# Mutating a minibinder against a Pseudomonas transport-associated OB domain

The starting design was a 70-residue helical minibinder that rested helices 1 and 3 against its target, a transport-associated OB type 2 domain-containing protein from Pseudomonas.

Target sequence: MNFIPLRTQVRDGQCFGLLDSGQARCELPLGAAAELEGRELILGVRPEQIQLAGAAAALPSLRAEVEVVEPTGPDTLVFVSLNQTKVCCRLAPDAAPQAGSSLELQFDPARVLLFDAASGERLRPGKRQATEGKVAQLKRG

Starting design: GRLSEREEEALAEFNRIFDEELAAYKRGEKEPDLEEAERVYEEYAKRVKNNPYAQRVLRIAYNLFLEEIQ

Predicted structure:
Amino acid sequence: MNFIPLRTQVRDGQCFGLLDSGQARCELPLGAAAELEGRELILGVRPEQIQLAGAAAALPSLRAEVEVVEPTGPDTLVFVSLNQTKVCCRLAPDAAPQAGSSLELQFDPARVLLFDAASGERLRPGKRQATEGKVAQLKRG
Amino acid sequence: GRLSEREEEALAEFNRIFDEELAAYKRGEKEPDLEEAERVYEEYAKRVKNNPYAQRVLRIAYNLFLEEIQ
């Protein structure tokens, strides 16, 4: 599990986490700002959940410099920096990027975890849970 | 920036140990040893005892492991 300190921006009641590779930036939609605003956040993401951007993907992505490549046999571990944090990506065993080259990495906002850095509390913000729970319950029937 | 090199290594080692334990458990190869897990957590907590941020990250990682092996 990678744990990455996050900065946030709020637009139209929606909170976005900022990822910065030094070469590029991308934004991860995190959920309703009312649940996240004013918190220092940590992003949790598994190495196997950071993938190379695909032709059909509409997921958030950014270009990052490959700092280290570690072939392990069953997979290839690639290390990049995101938000000045060393981040491990687990790629296919036949992936052979060179250190010093760049990769386009993508993230699935539904697969990442969020934590409050001060309390350690796991946060599970939802788009429809930003309103009072009574409205959300009426929609569920 | 919030971690010394030594603290970064401690957290990376801890994460690797628990990621490997969790993977073996999920594959059905091993049952989790909770007493050993607690002992490992306490060992690594001592290694970052002077850094509240590192202590927080360590606790988050440990609690996540406990949650996943439920």

Binder residues N15, V57, I60 and A61 surrounded F3, an aromatic residue on a target strand. Binder D19 and R56 hydrogen-bonded to the backbone of target loops, while binder R2 and E68 formed salt bridges with target E40 and R46, respectively.

All structures and binding outcomes here were computed, not measured. Each round was compared with the parent sequence, meaning the best design up to that point.

## Round 1: Y53→F

Binder Y53, on helix 3, lay against target I42. Changing it to phenylalanine decreased predicted affinity, so the parent sequence stayed. F53 still reached target I42 and added P5, so lost packing did not explain the result. The missing hydroxyl may have mattered for solvation.

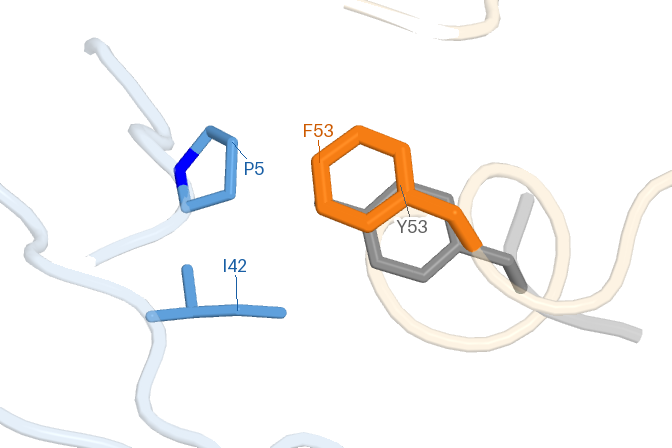
Binder Y53→F near target P5 and I42, with the old side chain gray, the new one orange and target residues blue. In every panel, a dashed line is a polar contact in that particular model; the text follows the consensus of the predictions, so the two can differ.

## Round 2: L22→V + I60→H

Binder L22 on helix 1 grazed target R46, while I60 on helix 3 nestled against target F3, F115 and G120. Predicted binding deteriorated sharply versus the parent sequence, and the pair was dropped. The variant could not be placed reliably on the target. A polar histidine may suit that aromatic patch poorly, though the valine could also have contributed.

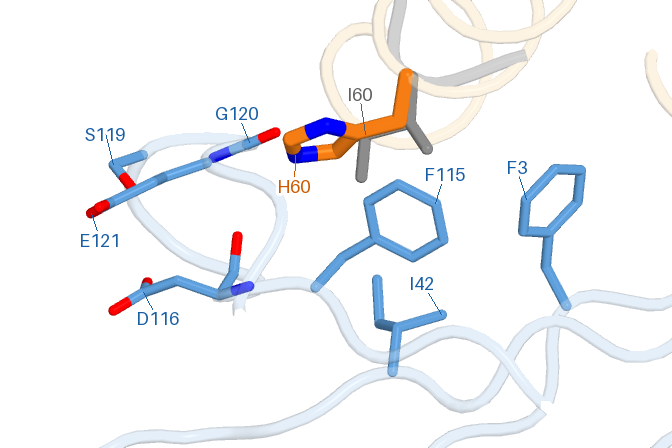
Binder I60→H, overlaid on the earlier design's pose, near target F3, F115 and G120.

## Round 3: D19→L + V57→L

Binder D19 on helix 1 hydrogen-bonded to the backbone of target M1, and V57 on helix 3 touched target F3. Modelled binding strength was far lower than for the parent sequence, which was retained. No trustworthy binding arrangement emerged. Leucine cannot make aspartate's hydrogen bond and needs more room than valine, so either mutation could have been responsible.

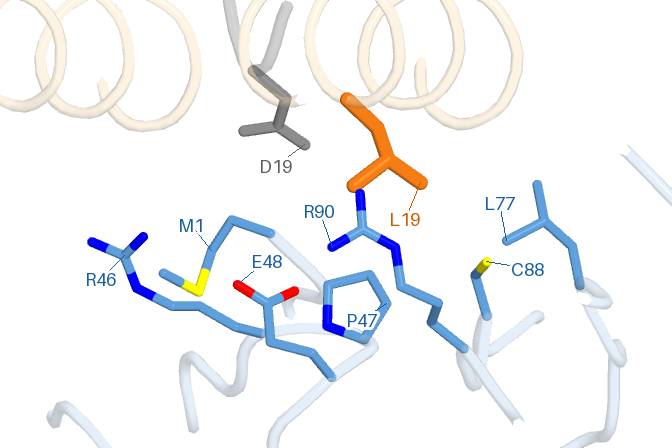
Binder D19→L with target M1, R46, P47 and R90.

## Round 4: A61→T + E68→Y

On binder helix 3, A61 touched target F3 and E68 paired with target R46. The double mutation decreased predicted affinity and was discarded. T61 still met target F3, but Y68 found no lasting partner, and binder N15 and D19 lost their contacts with target F3 and M1. Both the missing salt bridge and crowding by the branched threonine were plausible causes.

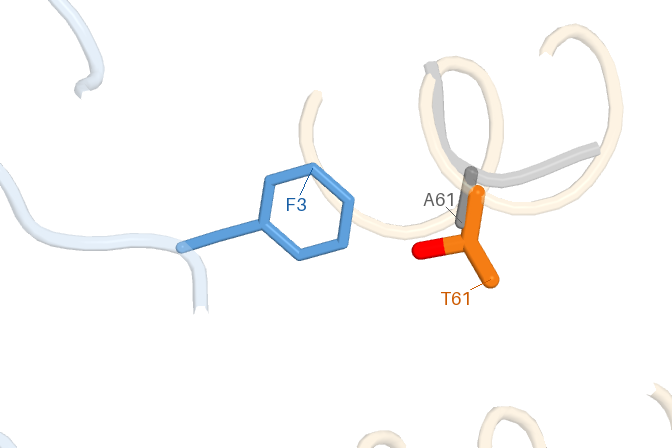
Binder A61→T beside target F3.

## Round 5: R56→E + E67→R

On binder helix 3, R56 lay along the target's A117–G120 loop, bonding to the backbone of A117 and A118, while E67 brushed target R122. Computed binding deteriorated, leaving the parent sequence in place.

E56 touched target A118 and bonded to the G120 backbone, and binder R59 gained a bond to the target S119 backbone. R67 sat near the like-charged target R124. Reduced loop coverage or charge repulsion may have outweighed the new bonds.

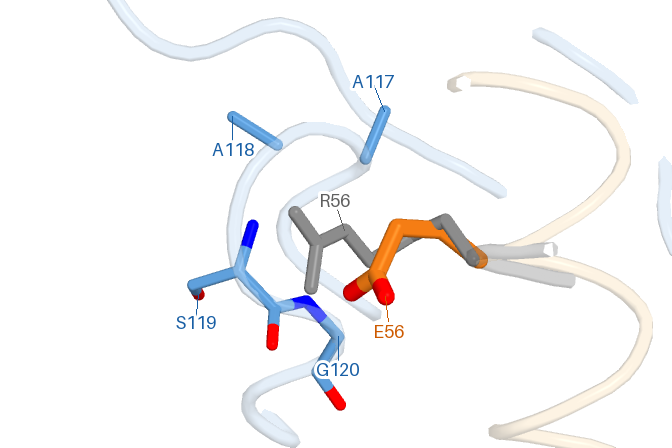
Binder R56→E beside target A117, A118, S119 and G120.

## Round 6: Y53→M + E68→D

Binder Y53 contacted target I42, and E68 bridged to target R46. Predicted binding strength was lower than for the parent sequence, so neither mutation was kept. M53 only skimmed target I42, while D68 preserved the bridge and binder N15 gained a bond to the target M1 backbone. Losing the ring was a plausible cost, but the shorter acid was not tested alone.

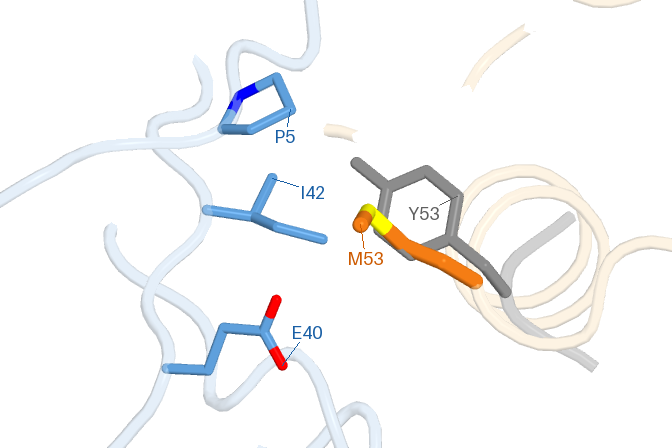
Binder Y53→M with target P5, E40 and I42.

## Round 7: A12→L

Binder A12, on helix 1, had no consistent contact with the target. The change to leucine greatly increased predicted affinity, and this variant became the parent sequence. L12 rested against target K86, as binder E8 now did too. The larger side chain probably spanned a gap to the lysine's hydrocarbon stem, which offers nonpolar surface despite its charged tip.

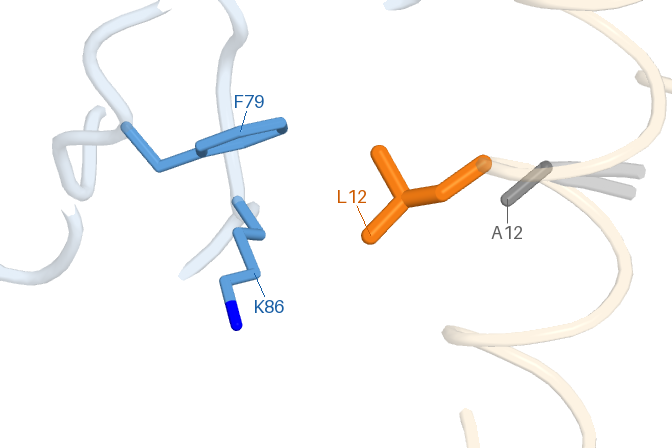
Binder A12→L with target F79 and K86.

## Round 8: Y53→F

With L12 in place, binder Y53 still leaned on target I42. Modelled binding deteriorated with phenylalanine there, so tyrosine stayed. F53 again contacted target P5 and I42. The same result in a second background suggested that the hydroxyl was useful, although no specific contact accounted for it.

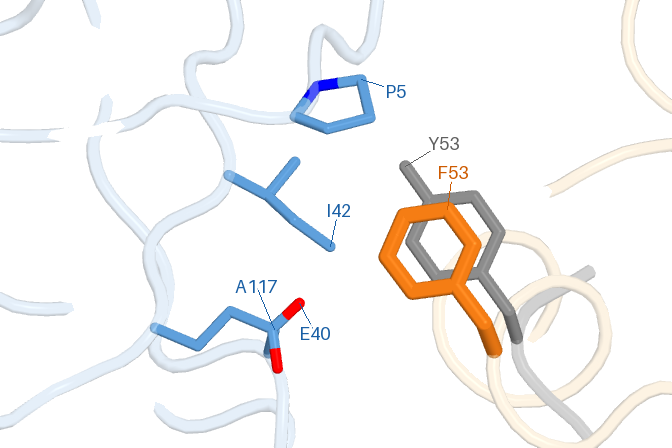
Binder Y53→F with target P5, E40, I42 and A117.

## Round 9: E8→N + E13→R

On binder helix 1, E8 lay against target K86 and bonded to its backbone, while E13 had no regular target partner. Computed binding strength was higher than for the parent sequence, and both mutations were carried forward.

N8 kept those contacts and added a bond to the target Q84 backbone, and binder L12 now reached target F79. Asparagine's amide can both donate and accept hydrogen bonds, which may suit this exposed backbone. R13 stayed off the interface, but could have contributed through charge or helix stability.

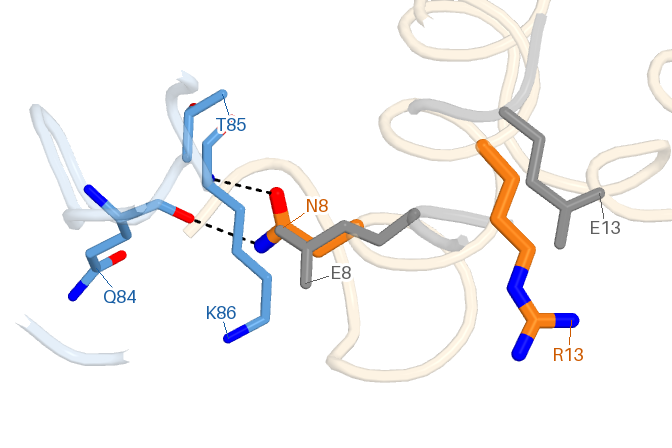
Binder E8→N + E13→R with target Q84, T85 and K86.

## Round 10: N8→Q + A61→G

Binder N8 bonded to the backbone of target Q84 and K86, and A61 touched target F3. The pair left predicted affinity about the same and was not adopted. Q8 retained target K86 but lost the Q84 bond, G61 hardly reached target F3, and binder Y53 lost a contact with target P5. Either these contacts mattered little or opposing effects cancelled.

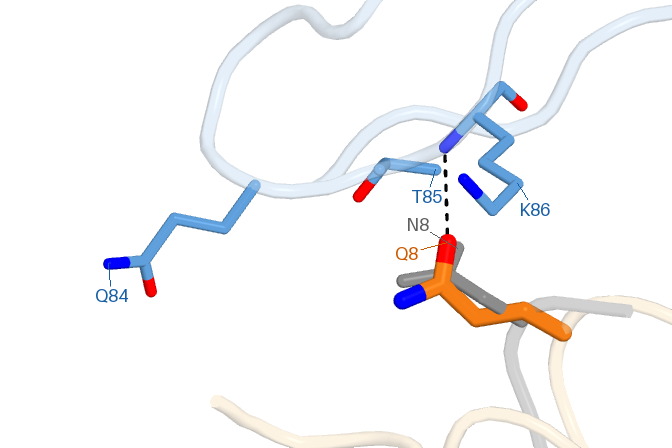
Binder N8→Q with target Q84, T85 and K86.

## Round 11: D19→F

Binder D19 hydrogen-bonded to the target M1 backbone. With phenylalanine there, predicted binding deteriorated steeply, and the parent sequence stood. F19 made only glancing contact with target M1, and the binder also lost R56's bond to target S119 and E68's bridge to target R46. Replacing a small polar anchor with a bulky ring apparently disturbed helix 3's contacts as well.

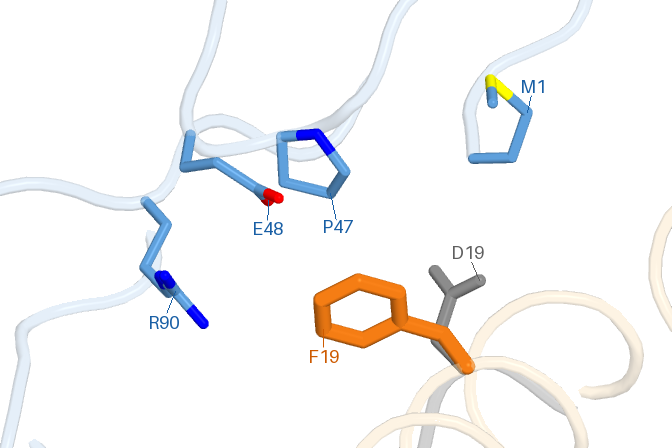
Binder D19→F with target M1, P47, E48 and R90.

## Round 12: Y53→M + I60→W

Binder Y53 touched target P5 and I42, and I60 sat against target F3, F115 and G120. Modelled binding strength was lower than for the parent sequence, so the pair was set aside.

M53 moved to target A117, while W60 kept isoleucine's partners and bonded to the target G120 backbone. The binder shifted: its D19, E20 and R27 gained contacts with target P47, R90 and P74, respectively, but its G1 and N8 lost their hydrogen bonds around target Q84 and K86. Tryptophan's bulk may have forced this trade, though M53 could share the blame.

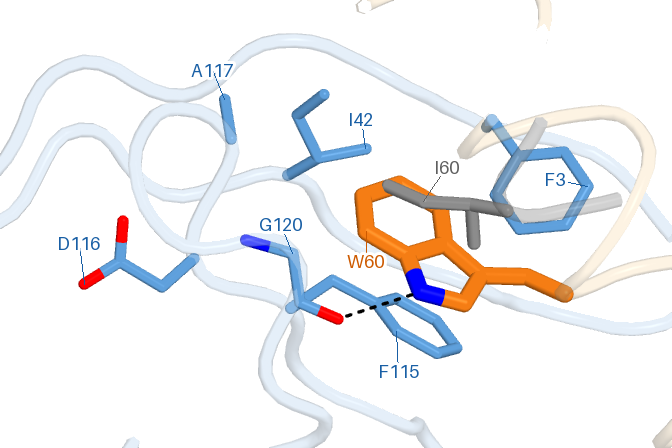
Binder I60→W with target F3, I42, F115 and G120.

## Round 13: G1→Y + Y53→W

The binder's N-terminal G1 bonded through its backbone to target Q84, and Y53 contacted target P5 and I42. These mutations decreased computed affinity and were not kept. Y1 made no stable contact, whereas W53 covered target I4, P5 and I42. The wider aromatic contact may not have made up for losing the terminal bond or the hydroxyl at binder position 53.

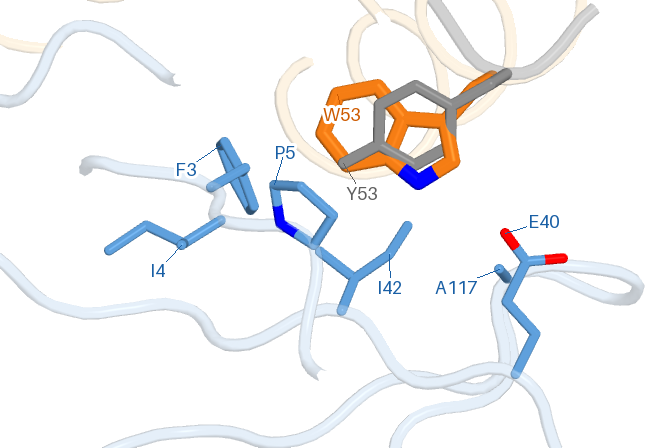
Binder Y53→W with target I4, P5 and I42.

## Round 14: R56→F

Binder R56 touched target S119 and bonded to the backbone of target A118 and S119. Predicted binding deteriorated severely versus the parent sequence, so arginine remained. F56 spread along target A117–G120 but formed no hydrogen bonds there. This loop seemed to need a donor for its backbone carbonyls more than extra nonpolar coverage.

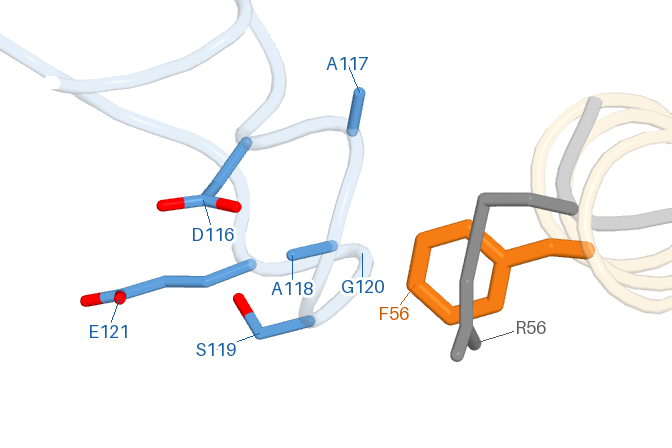
Binder R56→F beside target residues D116 through E121.

## Round 15: R2→P + L22→K

R2, in the binder's N-terminal loop, touched target P5 and paired with target E40, while binder L22 grazed target R46. Expected binding strength was lower than for the parent sequence, which was kept. P2 lost the bridge and only brushed target P5 and Q84, K22 put positive charge near target R46, and binder R56 lost its bond to target S119. Both mutations plausibly worsened the charge match.

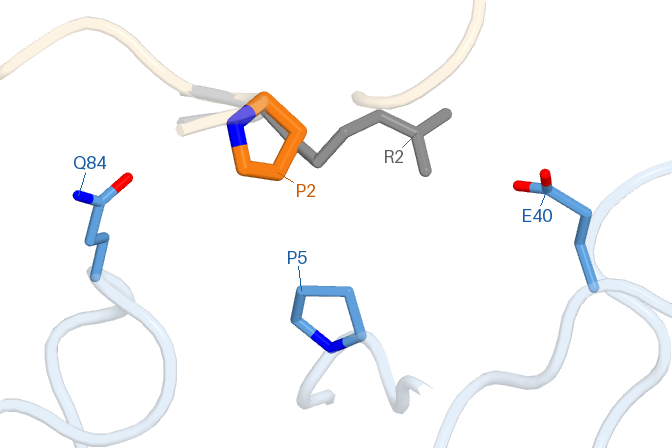
Binder R2→P with target P5, E40 and Q84.

## Round 16: R2→K + A61→G

Binder R2 engaged target P5 and E40, and A61 met target F3. The combination increased predicted affinity and became the parent sequence.

K2 preserved both the packing and the salt bridge, while G61 scarcely touched target F3, so the contacts did not explain the gain. Lysine may have fitted better, or glycine may have eased crowding. Neither was tested alone, and A61→G had brought no net gain alongside N8→Q.

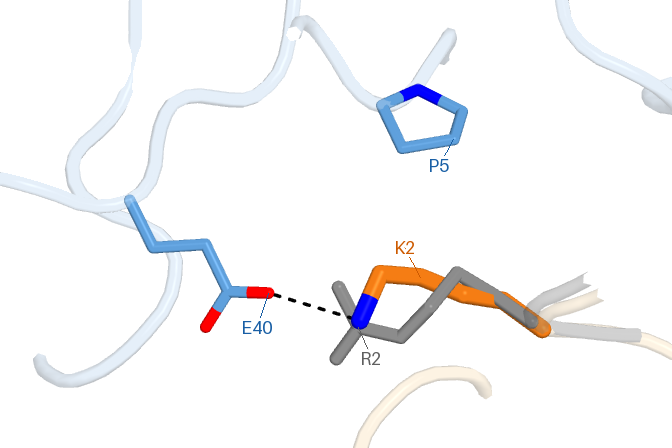
Binder R2→K with target P5 and E40.

## Round 17: N15→L + I60→T

Binder N15 on helix 1 bonded to the target M1 backbone and touched target F3, while I60 contacted target F3, F115 and G120. Modelled binding deteriorated greatly, and the parent sequence was retained.

L15 kept target F3 but lost the hydrogen bond. T60 kept target F3 and F115 but no longer reached G120, which binder R56 now touched. The lost bond, a smaller and more polar residue in the aromatic patch, or both could have been responsible.

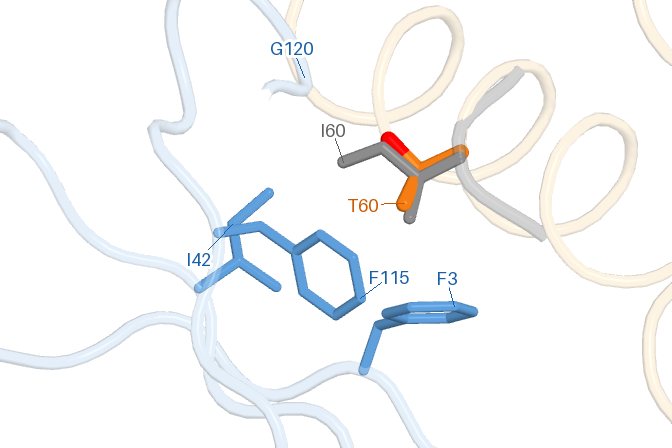
Binder I60→T with target F3, I42, F115 and G120.

## The resulting design: R2→K + E8→N + A12→L + E13→R + A61→G

The best design came from round 16. It was predicted to bind far better than the start, with a confidently modelled interface.

Final sequence: GKLSERENEALLRFNRIFDEELAAYKRGEKEPDLEEAERVYEEYAKRVKNNPYAQRVLRIGYNLFLEEIQ

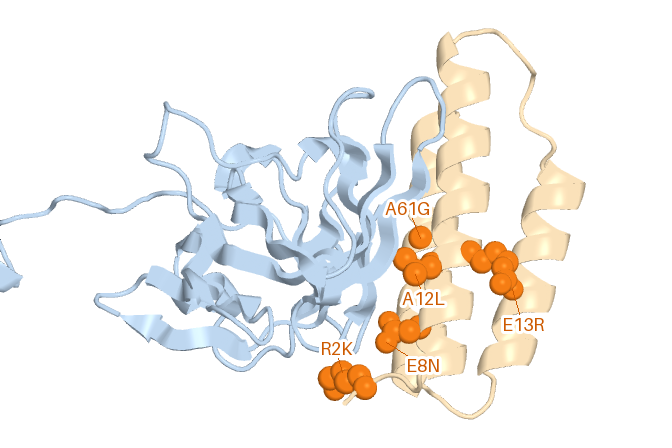
The final complex, with the target pale blue, the binder pale orange and side chains that differ from the start as orange spheres.

## What this target wants from a binder

The predictions favored a nonpolar center, with binder V57, I60 and L64 covering the patch around target F3 and F115, and a small residue at binder position 61. The clearest gain came from extending that packing with binder L12, which ended up against target K86 and F79.

Around this center, they favored polar side chains that bond to the target's backbone: binder N8 to target Q84 and K86, N15 and D19 to target M1, and R56 to target A117–S119. The preferred designs also kept binder Y53 by target P5 and I42, a positive residue at binder position 2 for target E40, and binder E68 for target R46.

The predictions argued most clearly against replacing binder D19 or R56 with a nonpolar ring, or removing the hydroxyl of binder Y53. Paired mutations also suggested avoiding polar or oversized residues at binder position 60, and positive charges next to target R46 or R124.